A proline in a loop of the target, a cupin domain-containing protein from Halorubrum, marks this site: three side chains of the starting nanobody (VHH) gather around it.

Target sequence: MSDTDHAGPVVKRGEDVSYEPVDAAEGLSKGVLVDESDGAPTFAMRRFELAPGAAVPRHTNAVEHEQYVLAGEYVVGIGDEEHAVSAGDALLIPAGVEHWYRNAGDEAGAFICAVPNGDDAIELVE

Starting nanobody: QVQLQESGGGVVGPGGSLRLACAFSGRTSDIIYLAWFRQTPGEERDFVAAITSYSDGTSYGDFVEGRFTITRDNAKNTVNLQMNFLKPEDTADYYCAAIVRRNIFRFETYWGQGTQVTVSS

Here is the predicted structure of the unmutated complex.
Amino acid sequence: MSDTDHAGPVVKRGEDVSYEPVDAAEGLSKGVLVDESDGAPTFAMRRFELAPGAAVPRHTNAVEHEQYVLAGEYVVGIGDEEHAVSAGDALLIPAGVEHWYRNAGDEAGAFICAVPNGDDAIELVE
Amino acid sequence: QVQLQESGGGVVGPGGSLRLACAFSGRTSDIIYLAWFRQTPGEERDFVAAITSYSDGTSYGDFVEGRFTITRDNAKNTVNLQMNFLKPEDTADYYCAAIVRRNIFRFETYWGQGTQVTVSS
Repeated sequence: MSDTDHAGPVVKRGEDVSYEPVDAAEGLSKGVLVDESDGAPTFAMRRFELAPGAAVPRHTNAVEHEQYVLAGEYVVGIGDEEHAVSAGDALLIPAGVEHWYRNAGDEAGAFICAVPNGDDAIELVE
Repeated sequence: QVQLQESGGGVVGPGGSLRLACAFSGRTSDIIYLAWFRQTPGEERDFVAAITSYSDGTSYGDFVEGRFTITRDNAKNTVNLQMNFLKPEDTADYYCAAIVRRNIFRFETYWGQGTQVTVSS
């Protein structure tokens, strides 16, 4: 009862995070770290994995995404620009801006993604 | 640690087909992706195909153009690459790989020894 009332502090262990494929994007898997179900009222934090050769198609989202690259080297298209990114880089994908990912290397990639609570649905372009 | 052994390479004429197989063993529960790569001497390794170990999510290199299919058989601990409509440009050493998540910052890749595919014109 009391342990389900409003969020207290939460620590989730990395080995306990479940990853699910993202249907709109082969080679992309999503792990929810903390979100509204844990009592986070403002934004969710997710970790994404990019398989070798992953190609996330061009799309937009209704909300902005802030990202931090944890592992790998891959390319992100944002609007009309392409950016090679690697571990330690940070990105802002503004709401409504077309973007895509390509991991052409032989290693997997990973990034943290923070997103405001609300509709973050992937809207494919084309 | 994961051990991988490729088989099925050989010589084939243009337009032909080959089926590569890769047997994997060891600590296989940690594998998140299984993949095929290829390499010609003096060139960088090229991505061919990948499949997630826990679902049927697949991805392919652009040059594949629908000609190859990656599949896995969890009962046999194998991952296979069906290659159709082979071209001379597909001539290469083909390597099987298993990717393991070590922690949130690090992946580790285990490689097979390779199997040669030669498409003679």

All structures and effects here are computed predictions, assessed at the interface, rather than measurements. Numbering runs sequentially along each chain, not by an antibody scheme.

That proline is target Pro52, met by binder Phe37, Phe47 and Ile99. Each trial makes replacements in the incumbent, the best binder so far.

## Trial 1

Would you keep the I104Y/F107L variant or drop it?

Drop it; predicted binding suffers greatly. In the incumbent's CDR3, Ile104 lies against target Arg47, while Phe107 covers target Glu49, Ala71 and Ala108 through Ala110. The variant cannot be placed reliably. Leucine may cover that patch poorly, but neither replacement is tested alone.

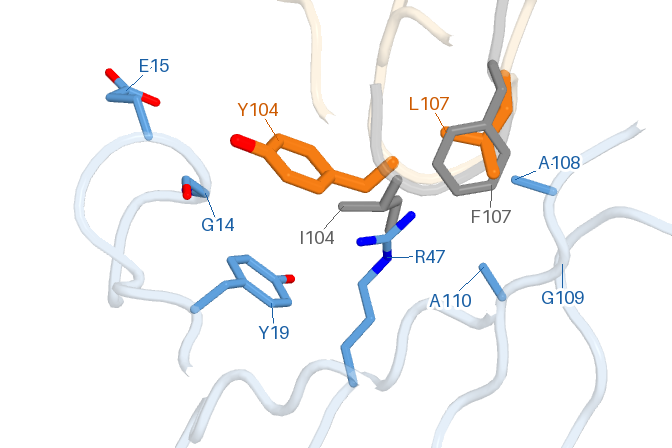
I104Y/F107L near target Arg47 and Ala108, with old side chains gray, new ones orange and target residues blue. Here and below, any dashes link polar atoms that lie close in one sampled model; some don't hold up in repeat predictions, and the text doesn't count them.

## Trial 2

Is Y54W/I104L favourable or unfavourable for binding?

Neither; it looks neutral in the prediction, so the incumbent stays. In CDR2, Tyr54 touches target Pro21 and hydrogen-bonds to target Ser29, whereas tryptophan rests against target Tyr19 and Ser29. Binder Leu104 preserves the packing and backbone hydrogen bond with target Arg47, and binder Tyr33 gains a hydrogen bond to target Glu49. Gains and losses seem to balance.

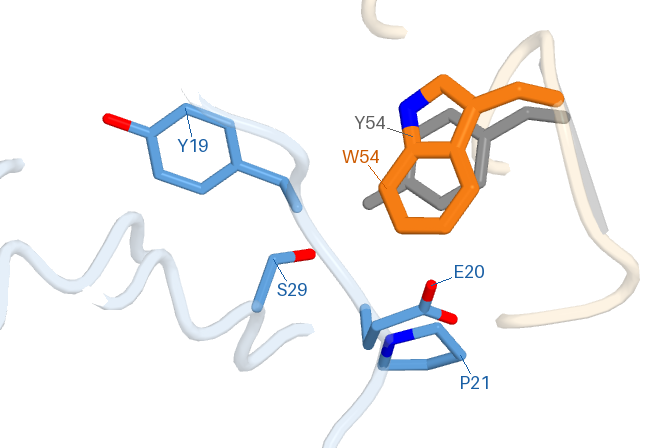
Y54W beside target Tyr19, Pro21 and Ser29.

## Trial 3

Does Y33K/R101I leave the target bound more firmly than the incumbent does?

No, far less firmly, as modelled. Tyr33 in CDR1 contacts target Ala51 and Ala108, and Arg101 in CDR3 forms a salt bridge with target Glu49. No dependable complex emerges for the variant, perhaps because it puts a charge beside alanines and removes an ion pair.

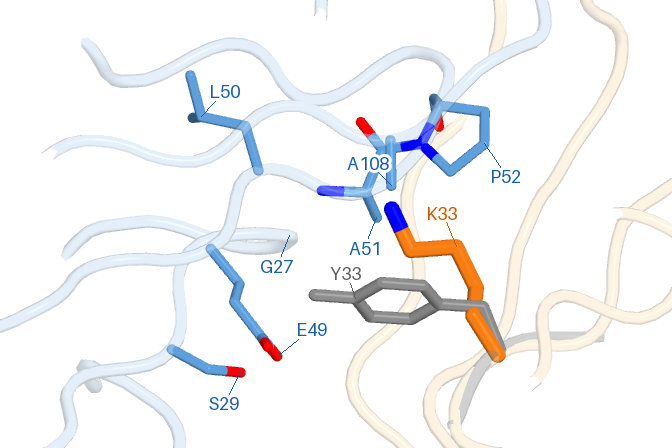
Y33K, overlaid on the earlier design's pose, near target Ala51 and Ala108.

## Trial 4

Does I104R improve binding to the target?

No, it makes predicted binding much worse. Binder Ile104 nestles against target Arg47, and with arginine there the binding mode becomes uncertain. Repulsion between two positive side chains is a likely cause.

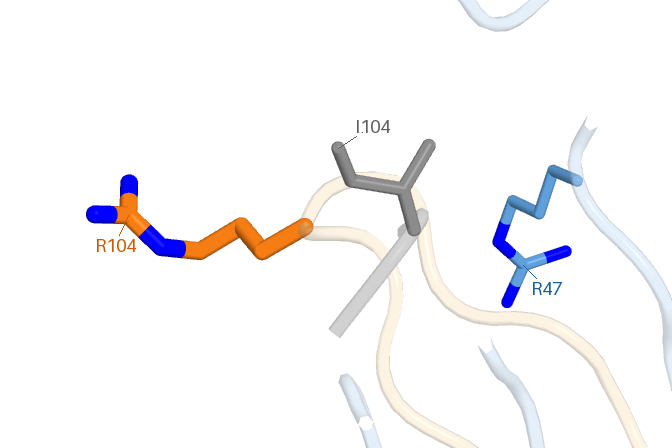
I104R, overlaid on the earlier design's pose, beside target Arg47.

## Trial 5

Would you keep A50L/F107W or drop it?

Drop it; modelled binding suffers. In CDR2, Ala50 only grazes target Pro52, while leucine reaches target Ala51 and Pro52. Binder Trp107 retains the phenylalanine's partners and, like binder Tyr33, gains a hydrogen bond to target Glu49. Binder Tyr54 loses its hydrogen bond to target Ser29, but the contacts, mostly gains, do not readily explain the decline.

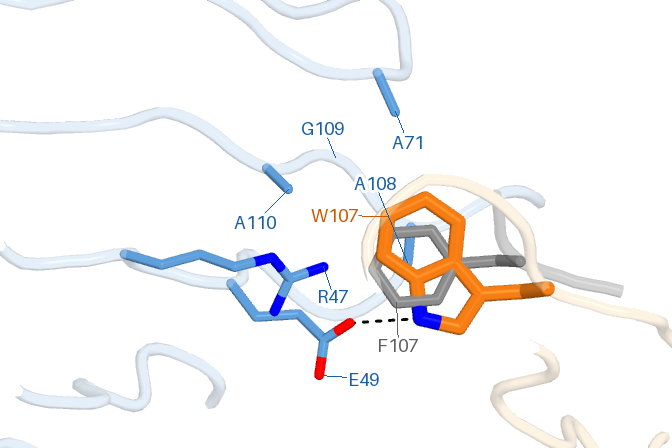
F107W among target Glu49, Ala71 and Ala108.

## Trial 6

Is I99P favourable or unfavourable for binding?

Strongly unfavourable, by prediction. Ile99 in CDR3 leans on target Pro52, and the variant finds no convincing placement. Proline shortens the side chain's reach and restricts the backbone, so it may both weaken that contact and distort the loop.

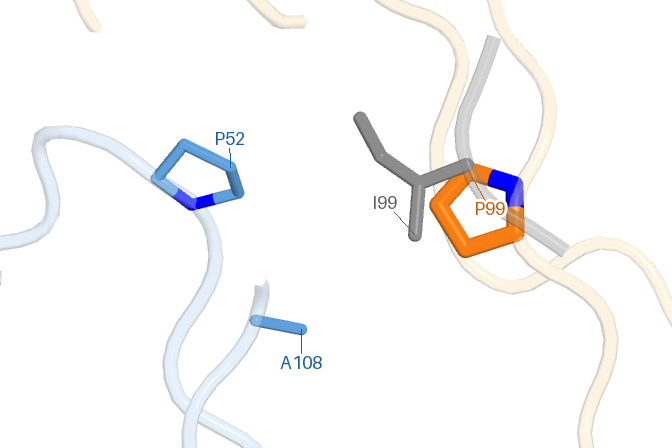
I99P near target Pro52 and Ala108.

## Trial 7

Is the target held more firmly with R101K/F105Y?

No, it is predicted to be held less firmly. Binder Lys101 keeps the salt bridge to target Glu49 but loses arginine's contact with target Tyr19. In CDR3, Tyr105 meets target Leu70 as phenylalanine does, while binder Phe107 slips off target Gly109. Lysine's smaller surface or a hydroxyl near leucine could be responsible.

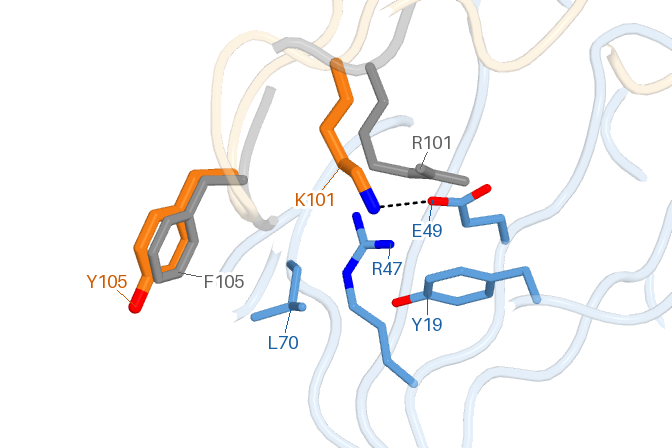
R101K/F105Y with target Tyr19, Arg47, Glu49 and Leu70.

## Trial 8

Does Y33L/I99W improve binding?

No, computed binding is far worse. Binder Tyr33 and Ile99 sit against target Ala51 and Pro52 respectively, and the variant has no trustworthy bound arrangement. Removing one ring and adding a larger one nearby may spoil the fit around this target loop.

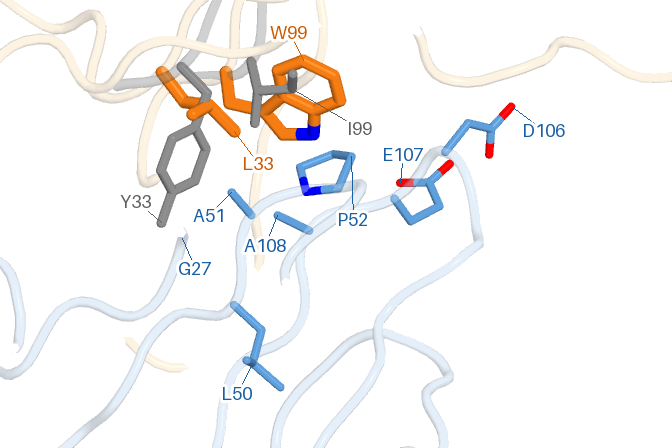
Y33L/I99W around target Ala51, Pro52 and Ala108.

## Trial 9

Would you keep the N103D variant or drop it?

Either way; predicted binding hardly shifts, and the incumbent stays. Asn103 in CDR3 only brushes target Arg47, as does aspartate. The opposite charge probably offers little without closer contact.

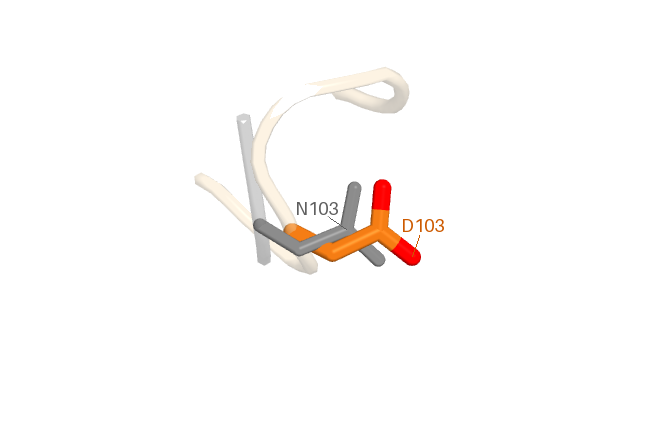
N103D, with no target residue near enough to draw.

## Trial 10

Is S55K/I104F favourable or unfavourable for binding?

Favourable in the prediction, and both replacements carry forward. Ser55 in CDR2 scarcely reaches target Pro21, whereas lysine lies along it and forms a salt bridge with target Glu20. Binder Phe104 preserves the contacts with target Arg47 and extends to target Gly14. The ion pair, the broader ring or both may help.

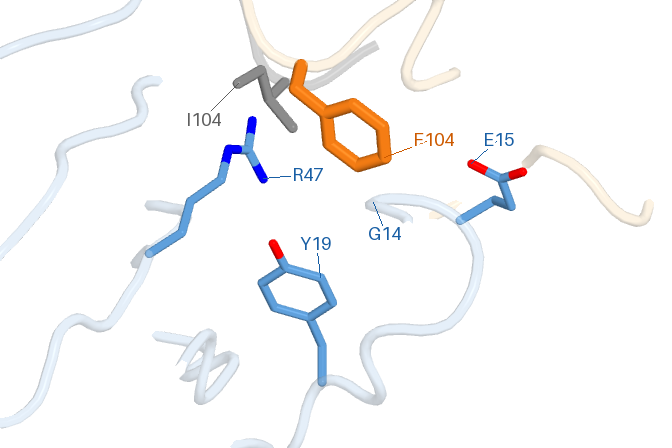
I104F near target Gly14 and Arg47.

## Trial 11

Does T58A/I99T bind the target more firmly than the new incumbent does?

No, less firmly, as computed. In CDR2, Thr58 skims target Glu26 and Gly27, and alanine skims only the former. Binder Thr99 retains little of isoleucine's contact with target Pro52, and, among other shifts, binder Ser59 loses a hydrogen bond to that proline's backbone. A looser grip there is a plausible cause.

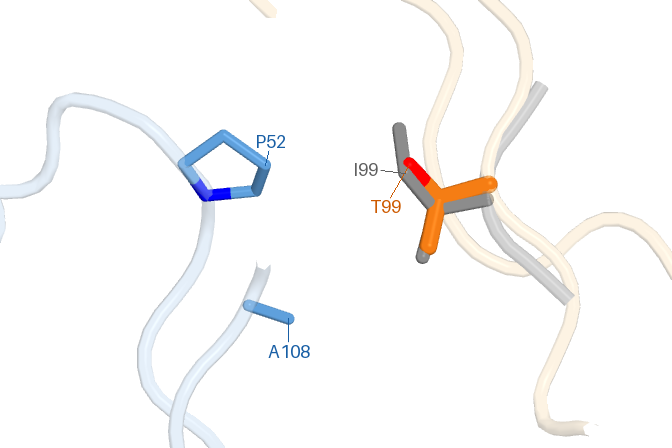
I99T beside target Pro52 and Ala108.

## Trial 12

Does I32V/Y33F improve binding to the target?

Yes, predicted binding improves, and both CDR1 replacements join the incumbent. Binder residue 32 stays at the fringe of target Glu49. Binder Phe33 keeps tyrosine's contacts with target Leu50, Ala51 and Ala108 and trades target Pro52 for Glu49. Framework Trp111 gains contact with target Asp106, though binder Ser59 loses its hydrogen bond. The ring may settle better without its hydroxyl, but valine could also contribute.

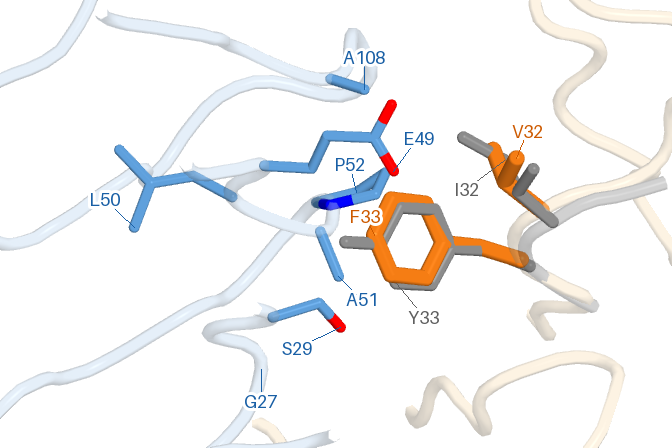
I32V/Y33F near target Glu49, Leu50, Ala51 and Ala108.

## Trial 13

Would you keep F33I/F107D or drop it?

Drop it; expected binding suffers badly. Binder Phe33 and Phe107 both press on target Glu49 and Ala108, and without them no reliable complex is found. Two broad nonpolar surfaces shrink or vanish, and aspartate may be repelled by the glutamate.

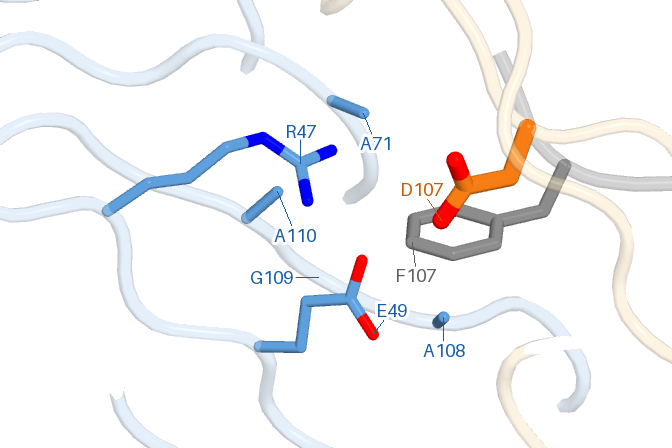
F107D among target Glu49, Ala71 and Ala108.

## Trial 14

Is F33H/R101F favourable or unfavourable for binding?

Very unfavourable, as modelled. Histidine brings polarity to where binder Phe33 meets target Leu50 and Ala51, and phenylalanine cannot reproduce binder Arg101's salt bridge to target Glu49. Either could matter, but the variant's placement is too uncertain to tell.

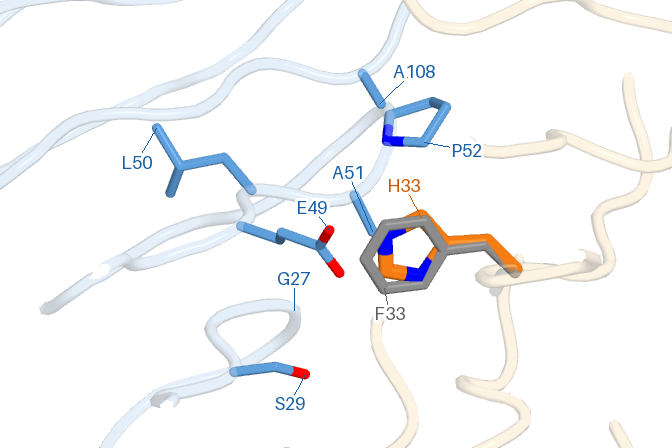
F33H, overlaid on the earlier design's pose, near target Glu49, Leu50 and Ala51.

## Trial 15

Does F105I leave the target bound more firmly?

No, less firmly, by prediction. Binder Phe105 rests on target Leu70, which isoleucine hardly reaches. Neighbouring binder Phe104 also shifts its packing from target Arg47 to Glu15. The ring at 105 seems to supply reach and may help position its neighbour.

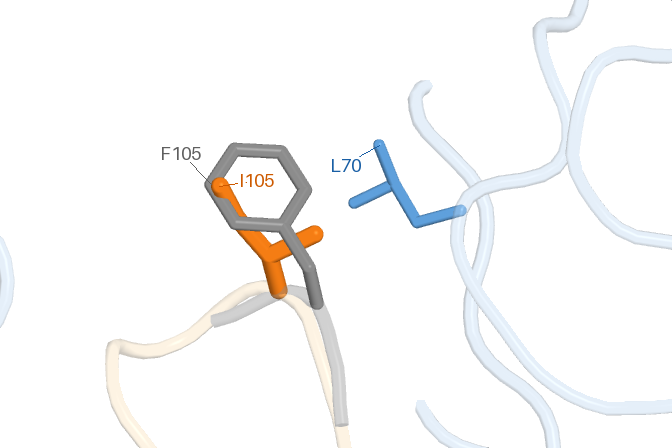
F105I beside target Leu70.

## Trial 16

Does R101A/F104I improve binding?

No, it makes computed binding far worse. Binder Ala101 loses the salt bridge to target Glu49 and has no consistent partner. Binder Ile104 holds on to target Arg47 but gives up target Gly14. Since earlier incumbents tolerate that isoleucine, the missing bridge is a suspect, though its effect is not isolated.

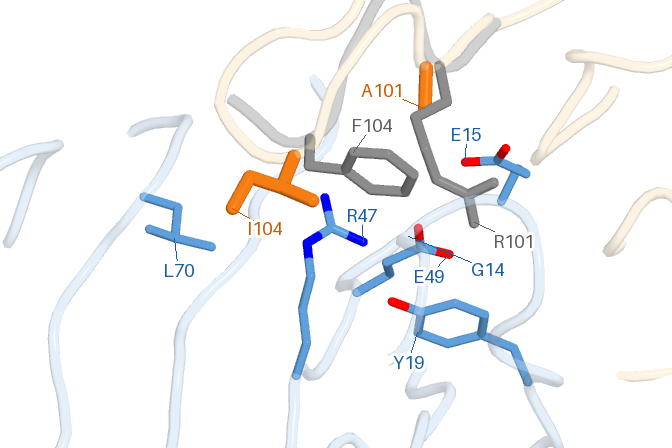
R101A/F104I with target Gly14, Arg47 and Glu49.

## Trial 17

Would you keep the T52M variant or drop it?

Keep it; predicted binding improves, making this the incumbent. Thr52 in CDR2 only grazes target Pro21 and Ser29, while methionine lies against both, plus target Tyr19 and Glu20. Its long, flexible side chain probably fills unused space. In the framework, Tyr60 gains a backbone hydrogen bond to target Glu26, and Asp62 a salt bridge to target Arg102.

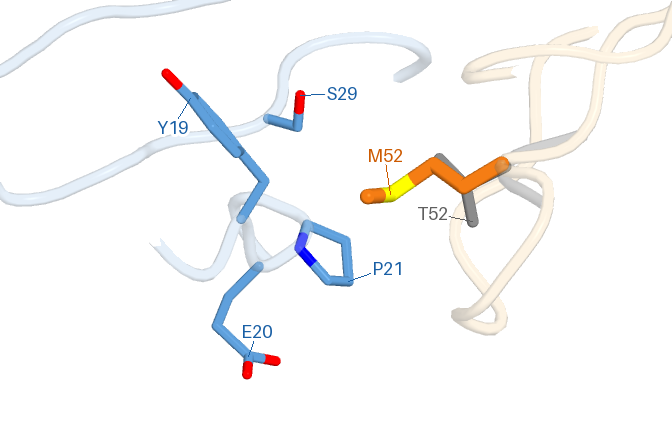
T52M among target Tyr19, Glu20, Pro21 and Ser29.

## Trial 18

Is R101L/F107V favourable or unfavourable for binding?

Sharply unfavourable in the prediction. Binder Arg101 and Phe107 both engage target Glu49, by charge and by packing respectively, and the variant yields no credible bound structure. Leucine lacks the charge and valine the breadth, so both losses may count.

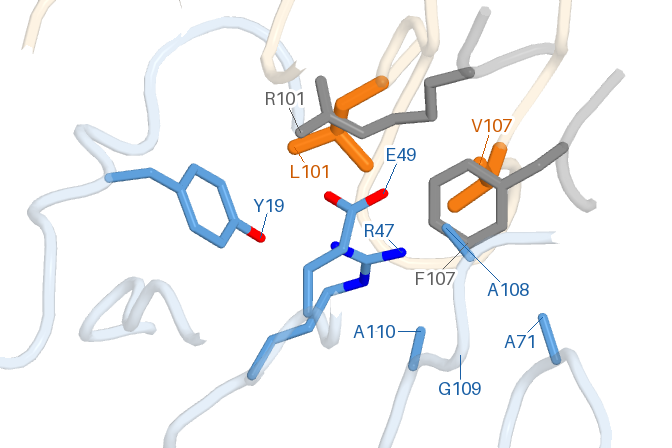
R101L/F107V near target Glu49, Ala71 and Ala108.

## What the target wants

The best design overall carries I32V/Y33F/T52M/S55K/I104F. It is predicted to bind far better than the start, with a confidently modelled interface.

Final sequence: QVQLQESGGGVVGPGGSLRLACAFSGRTSDIVFLAWFRQTPGEERDFVAAIMSYKDGTSYGDFVEGRFTITRDNAKNTVNLQMNFLKPEDTADYYCAAIVRRNFFRFETYWGQGTQVTVSS

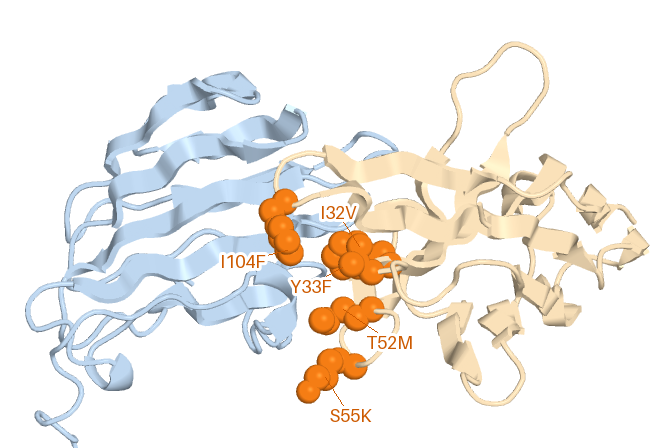
The whole final complex, with the target pale blue, the binder pale orange and side chains that differ from the start as orange spheres.

The predictions favour phenylalanine at binder positions 33 and 107, covering target Glu49 and nearby small residues, at 105 against target Leu70, and at 104 against target Gly14 and Arg47, where aliphatic side chains are also tolerated. They favour binder Ile99 on target Pro52 and binder Arg101 paired with target Glu49. Every variant replacing binder residue 101 or 107 fares worse, although always alongside a second replacement.

In CDR2, the models favour a long nonpolar side chain at 52 and probably a positive one at 55, both reaching target Glu20 and Pro21. Framework Phe37, Arg45, Phe47 and Trp111, never varied, complete the interface around target Pro52 and Asp106.

The predictions argue against arginine at binder position 104, proline at 99 and a smaller side chain at 105, and less directly against losing the rings at 33 and 107 or the charge at 101.